The target was Darcynin 1, a protein from Pseudomonadota. The site was a helix and a neighbouring strand, together with the loop that joins them, and the binder was a nanobody. All structures and binding outcomes here came from computer prediction, and none was measured in an experiment.

Target sequence: MNLMHKFTIFMLLTATPAWLRLSRPERNRIAGETLTGALAGLDVTHQHFDAEAFCGVCSDVAVFETDDLGAYYCVIERLRDTAIFREPYFEVVQIIPAIGDGFRQFEDREAPYAA

Starting nanobody: QVQLQESGGGLVQAGGSLRLSCAASERTLSKYAIGWFRQGPGKEREFAAAISWNGGTTYYADSVKGRFTISRDNDKNTVYLQMNSLKPDDTAVYYCAASKILNLWLSPREKAYAYWGQGTQVTVSS

Modelled complex:
């Protein structure tokens, strides 16, 4: 039986004025170097979403996916020491961990025992 | 860890075409942004093309723009590099690579790619 929990962690972020003063090439360089370093050797993916036009509580959403919360923890430890959070360029509004299709996965596990 | 396998390399005359494929054996490539890199004889490895995780954005090096087309077929778990109008300068080992960073704006940066195939040789004769 292969019980594999894929966690999706939504990190709601607000960009600071310091970030907004940077040029686009500078933003891309800082984000790229930061994420590459934070994710190195860890089985965690990252995706960024622009939220400012749609959301009153945050400007950006970072989404991390992994089946290993320990790996996610290491990513966060690495990130907290980067310019992203030290300047800071972004502030964390909220972190929402979730499991996609969790109830479906639960039902699949229960099926052999339900009869 | 994802394992990538390139195929489709070979010998072709200048002006010809080849189609390279990149497949993952155990994981869905749709989880990753995919790039193609190449290394010619005695040269450093260089970026050729990249495609976002959902196929919505592509990016090409100037040296291949207009001649190469990157695409993905997520149902077949495969990314393709169609290479047309090939030149002797296109001779290289071509590497497929996958990035855990899903937004494409990092595409030219080799360091952004965590998983690499073993490469497939493309040789373009005069």
């Amino acid at each position: 039986m292969n019980l594999m929990h894929k966690f999706t962690i939504f990190m709601l972020l607000t960009a600071t004025p310091a970030w907004l003063r940077l040029s686009r090439p500078e933003r891309n360089r800082i984000a790229g170097e930061t994420l590459t370093g934070a994710l190195a050797g860890l089985d965690v993916t990252h995706q960024h979403f622009d939220a400012e036009a749609f959301c009153g509580v945050c400007s950006d959403v970072a989404v991390f996916e992994t089946d290993d919360l320990g790996a996610y923890y290491c990513v966060i430890e690495r990130l907290r020491d980067t310019a992203i959070f030290r300047e800071p360029y972004f502030e964390v509004v909220q972190i929402i961990p979730a499991i996609g299709d969790g109830f479906r996965q639960f039902e699949d596990r229960e099926a052999p025992y339900a009869a | 860890q994802v394992q990538l396998q390139e195929s489709g390399g070979g010998l072709v005359q200048a002006g010809g075409s080849l189609r390279l494929s990149c497949a993952a054996s155990e994981r869905t490539l749709s989880k990753y942004a995919i790039g193609w890199f190449r290394q010619g004889p005695g040269k450093e490895r260089e970026f050729a093309a990249a495609i976002s995780w959902n196929g919505g954005t592509t990016y090409y090096a100037d040296s291949v723009k207009g001649r190469f087309t990157i695409s993905r077929d997520n149902d077949k778990n495969t990314v393709y590099l169609q290479m047309n109008s090939l030149k002797p300068d296109d001779t290289a080992v071509y590497y497929c690579a996958a990035s855990k960073i899903l937004n494409l704006w990092l595409s030219p940066r080799e360091k952004a790619y965590a998983y690499w195939g073993q490469g497939t040789q493309v040789t373009v004769s005069s």

Residues are numbered sequentially along each chain, without an antibody numbering scheme. The starting nanobody bound through CDR3, whose K100 and L102 paired backbone to backbone with H46 of the target's strand, while I101, W105 and L106 lay against the helix. Each mutant was made from the best design so far, called the template, and compared with it.

The first mutant combined Y32Q, N103L and W105R. The nanobody's Y32, in CDR1, had no stable contact, N103 hydrogen-bonded to the backbone of target H48, and W105 rested on target A31. Predicted binding diminished sharply, and no reliable pose emerged. Leucine cannot make a side-chain hydrogen bond and arginine puts charge against a nonpolar surface, so either could have been responsible.

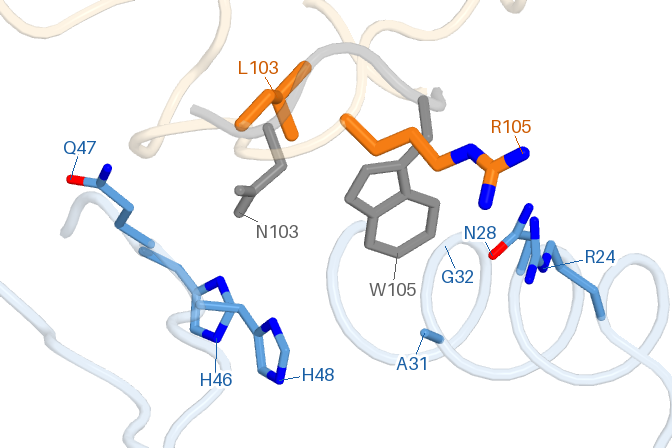
W105R and N103L laid onto the template's pose near target A31 and H48, with old side chains gray, new ones orange and target residues blue. Throughout, dashed lines are the polar contacts of just the one model drawn; a bond that most other predictions lack is treated as absent in the text.

Next came R27N in CDR1 and K111L in CDR3. The nanobody's R27 made no lasting contact, and K111 only grazed target T36. Predicted binding was essentially unchanged, and the template stayed. N27 was also uninvolved, while L111 hydrogen-bonded to T36 through its backbone, which needs no particular side chain.

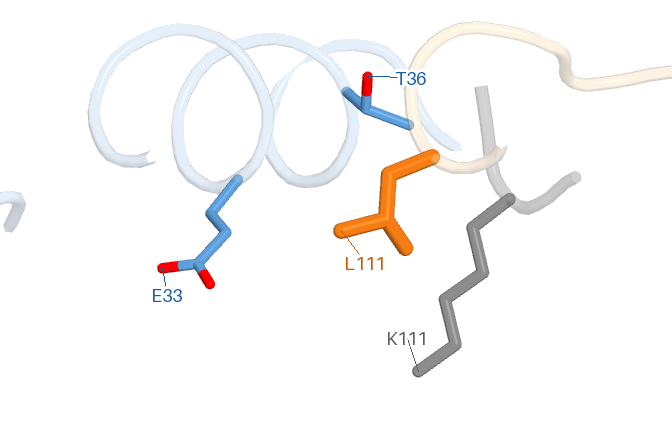
K111L beside target E33 and T36.

R27K, I101T and L106R were then tried together. Besides the idle R27, these swaps removed I101 from target L35 and L39, and L106 from target G32. The mutant was predicted to diminish binding greatly and could not be placed with confidence. Smaller, polar threonine and charged arginine were both plausible misfits on this hydrophobic face of the helix.

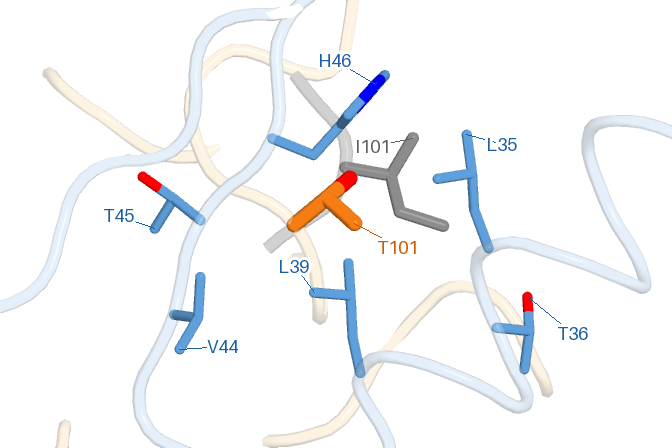
I101T laid onto the template's pose near target L35 and L39.

Another mutant paired N103D with R109K. N103 held the backbone of target H48, whereas R109 merely brushed target R29, G32 and E33. Binding was predicted to diminish, with no dependable pose. Asparagine can donate a hydrogen bond and aspartate normally cannot, which made N103D a likelier cause than the charge-preserving R109K.

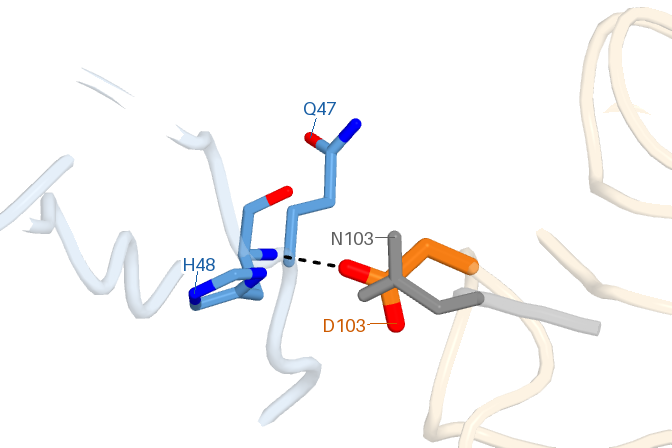
N103D beside target Q47 and H48.

N103D was also combined with L106I, altering both the link to target H48 and the leucine covering target G32. This time the predicted loss of binding was large, and the pose was again uncertain. Isoleucine branches close to the backbone and may have fitted poorly, adding to any cost of the aspartate.

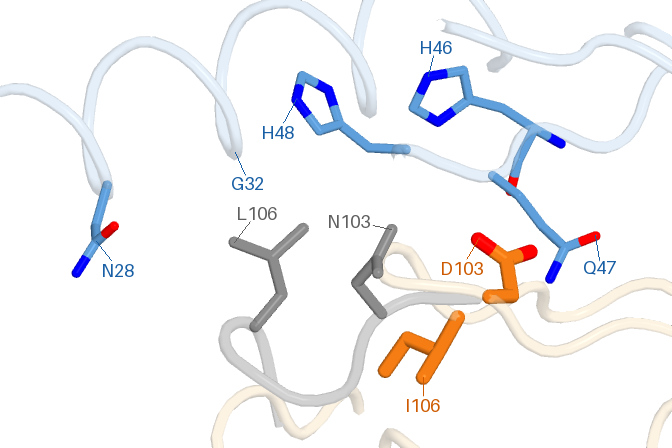
N103D and L106I near target H48 and G32.

W105F and K111E replaced the tryptophan on target A31 and the lysine at the edge of target T36. The pair was predicted to boost binding, and this mutant became the template. F105 settled against target G32 and L35, and E111 against target A40. The nanobody's L102 and L104 also gained packing on target H46 and H48, respectively. The smaller ring may have let the loop sit closer, although neither swap was tested alone.

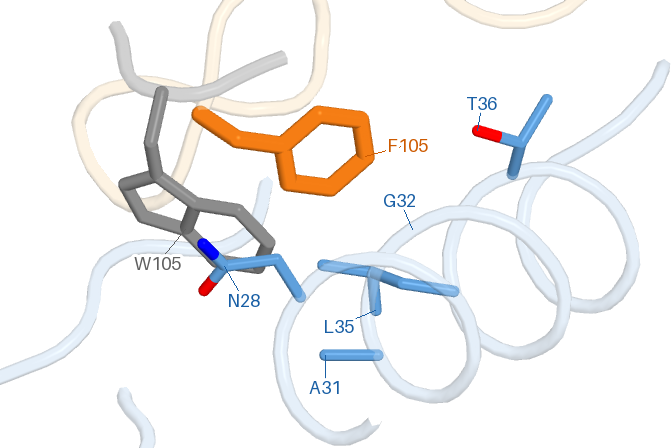
W105F beside target A31, G32 and L35.

The following mutant carried W53D, L102T and S107L. W53, in CDR2, had no persistent contact, L102 lay along target T45, H46 and Q47, and S107 just reached target T36. A steep drop in binding was predicted, and no credible pose was found. Lost packing at 102 or added bulk at 107 might have unsettled the loop.

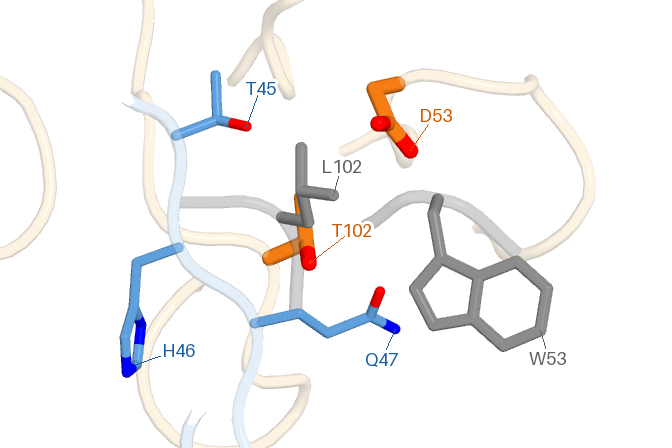
L102T and W53D near target T45, H46 and Q47.

W53D and L102T were then made without S107L, again replacing the unengaged tryptophan and the leucine on the target's strand. They too were predicted to diminish binding, though less severely. D53 hydrogen-bonded to target Q47, T102 kept the backbone pairing with target H46 and added a hydrogen bond to its backbone, and I101 gained packing on target T36. These gains apparently did not repay the loss of leucine's packing. The comparison also suggested that S107L had been harmful in that setting.

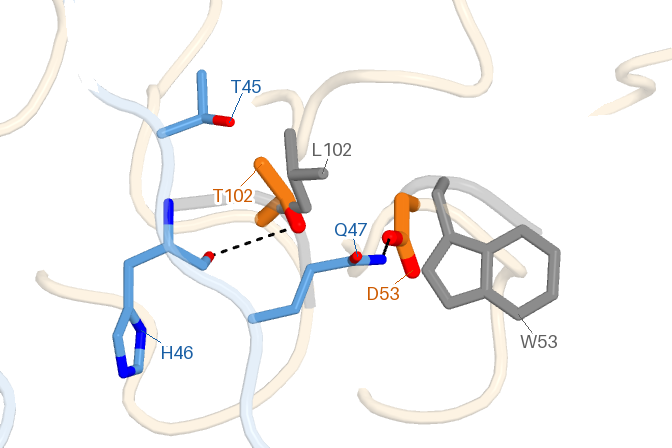
L102T and W53D beside the target strand at T45, H46 and Q47.

Y32E and E111A added a charge at a CDR1 position with no stable contact and shortened the glutamate resting on target A40. Computed binding diminished greatly, leaving no trustworthy pose. So small a lost contact hardly explained so large an effect.

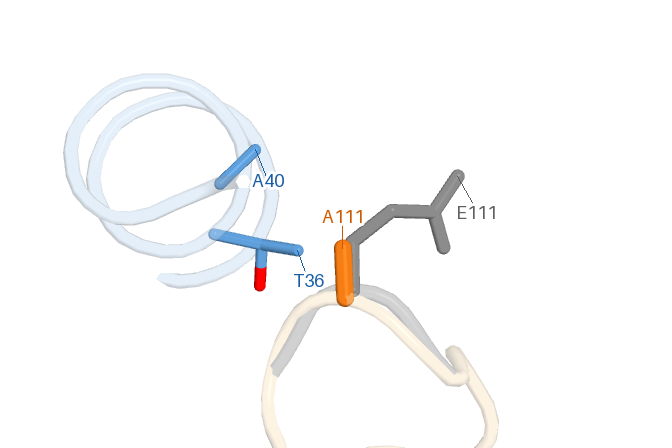
E111A laid onto the template's pose near target T36 and A40.

W53D and L102T returned with L104Q. In the template, W53 was still unengaged, L102 covered target T45 to Q47, and L104 leaned on target H48. Together the swaps were predicted to boost binding, and all three were carried forward. D53 and T102 bonded as before, while Q104 kept the packing on H48 and hydrogen-bonded to its backbone and to target D50. Because the other two swaps had lost ground by themselves, L104Q made the difference in this background. Glutamine probably suited this polar end of the strand by matching leucine's reach while adding an amide.

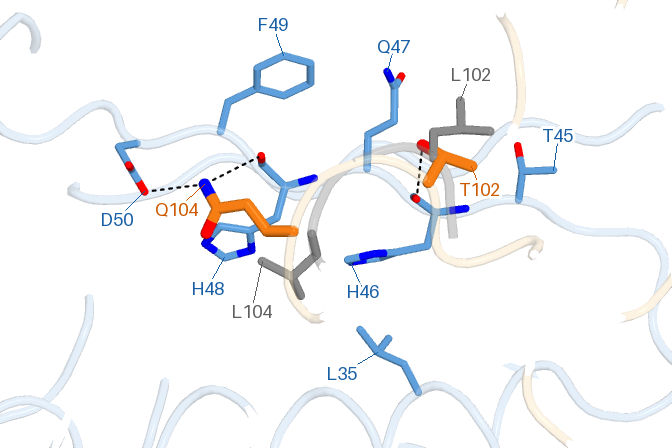
L102T and L104Q along target H46, Q47, H48 and D50.

D53N and F105M changed the aspartate bonded to target Q47 and the ring that now touched target W19, A31 and H48. The prediction was for much diminished binding. N53 scarcely reached Q47, and M105 packed only on target A31 and L35. Q104's hydrogen bond to H48 moved off the backbone, and the nanobody's K31 left target K6 for a salt bridge with target D43. That favorable pairing seemingly could not offset the lost bond to Q47 and a flexible chain's failure to span helix and strand as the ring had.

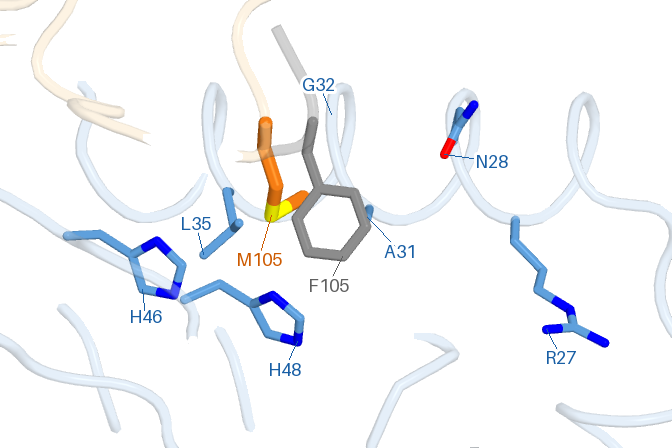
F105M among target A31, L35 and H48.

Q104G was tested with R109H. Q104 engaged target H48 and D50, while R109 only skimmed target E33. These swaps were predicted to diminish binding severely, and no firm pose remained. Glycine was the likelier cause, since it removes the whole side chain and loosens the backbone.

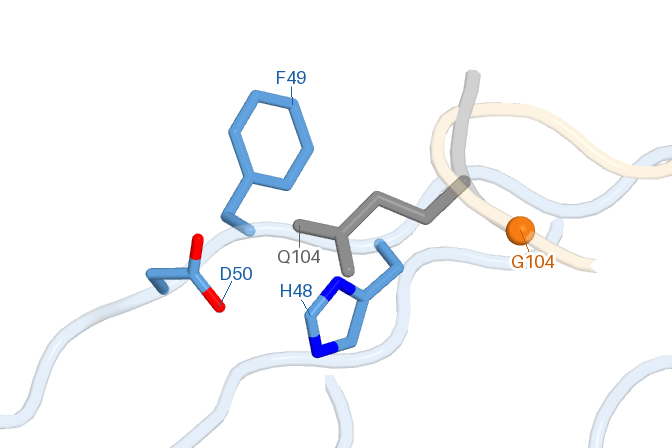
Q104G beside target H48 and D50.

S107L and R109E altered a serine that by now had no stable contact and the arginine on the fringe of target E33. Predicted binding received a boost, making this the new template. L107 packed on target G32 and E33, and F105 regained target L35, although Q104 lost its bond to the H48 backbone. E109 sat near the like-charged E33, so better hydrophobic cover of the helix was the more obvious explanation. Yet S107L had appeared harmful earlier, so its value probably depended on the accompanying residues, such as Q104 or E109.

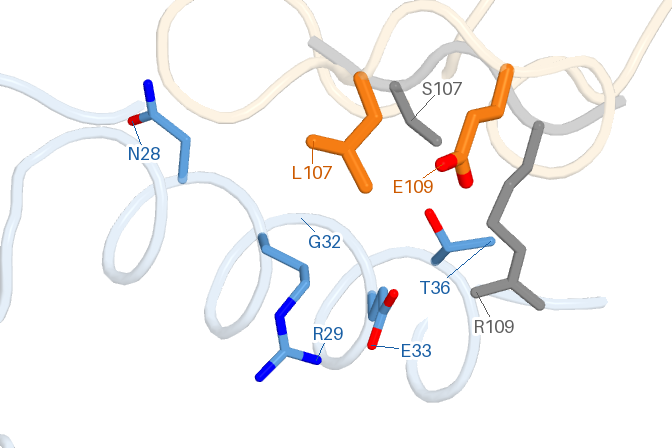
S107L and R109E near target G32 and E33.

D53E, T102S and N103D were conservative swaps facing the target's strand, where D53 bonded to Q47, T102 to H46, and N103 to the H48 backbone while packing on Q47. They were predicted to diminish binding markedly. E53 lost its contact, S102 kept the backbone pairing and touched Q47 but lacked threonine's extra bond, and D103 hardly met H48. The pose shifted, bringing L106 and E109 onto target N28 while Q104 lost packing on H48 and F105 left target W19 and A31. The strand appeared to require precise side-chain lengths and hydrogen-bond donors.

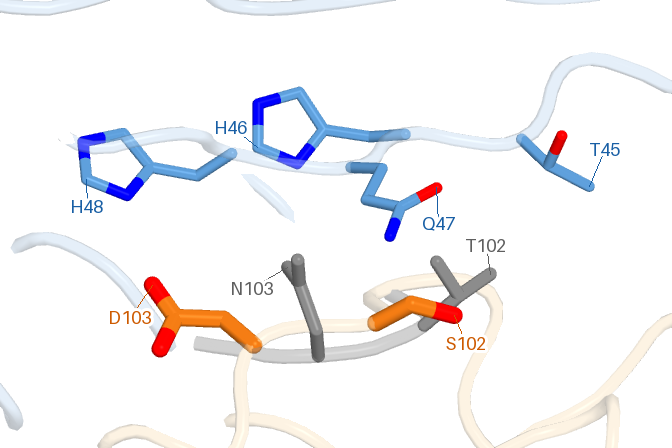
T102S and N103D along target H46, Q47 and H48.

A further mutant combined Y32N, K100Y and F105L. The nanobody's Y32 now rested on target T45. K100 packed on target L39 and T45 and hydrogen-bonded to the backbone of L39 and L42, and F105 touched target W19, A31, L35 and H48. Binding was predicted to diminish heavily, with no convincing pose. Tyrosine probably could not replace lysine's amine at the end of the helix, although losing either aromatic ring may also have mattered.

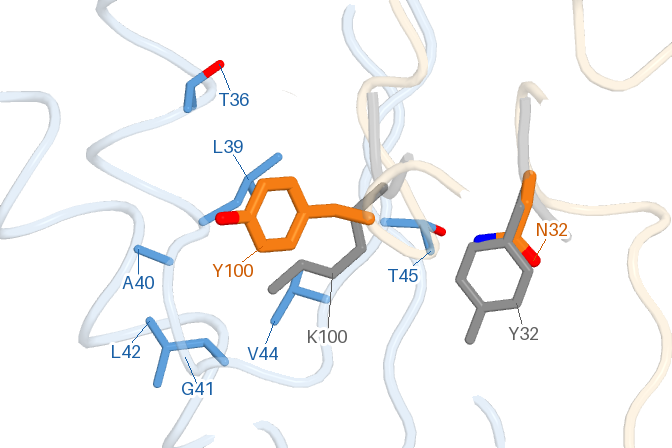
K100Y and Y32N laid onto the template's pose near target L39, L42 and T45.

The best design overall was therefore the template carrying W53D, L102T, L104Q, W105F, S107L, R109E and K111E. It had a confidently modelled interface and was predicted to bind far better than the starting nanobody.

Final nanobody: QVQLQESGGGLVQAGGSLRLSCAASERTLSKYAIGWFRQGPGKEREFAAAISDNGGTTYYADSVKGRFTISRDNDKNTVYLQMNSLKPDDTAVYYCAASKITNQFLLPEEEAYAYWGQGTQVTVSS

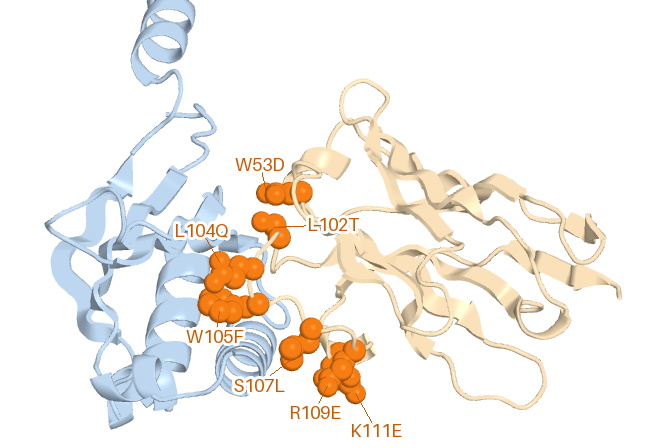
The final complex, with the target pale blue, the binder pale orange and side chains that differ from the start as orange spheres.

The predictions favored a binder whose CDR3 paired its backbone with target H46 and offered different chemistry to the strand and the helix. Toward the strand and loop, they favored lysine at 100 for the backbone of target L39 and L42, asparagine at 103 for the H48 backbone, and glutamine at 104 for H48 and D50. Threonine at 102 and aspartate at 53, bonded to target H46 and Q47 respectively, paid off only alongside that glutamine. Toward the helix, they favored hydrophobic side chains: isoleucine at 101 on target L35 and T36, phenylalanine at 105 reaching across to H48, and, in the later background, leucine at 107 over G32 and E33.

The predictions disfavored mutants with aspartate or leucine at 103, glycine at 104, a nonaromatic residue at 105, polar replacements at 101 and 106, or a replacement for the binder's Y32 or K100. These swaps always came with others, so each is a caution and not an isolated effect.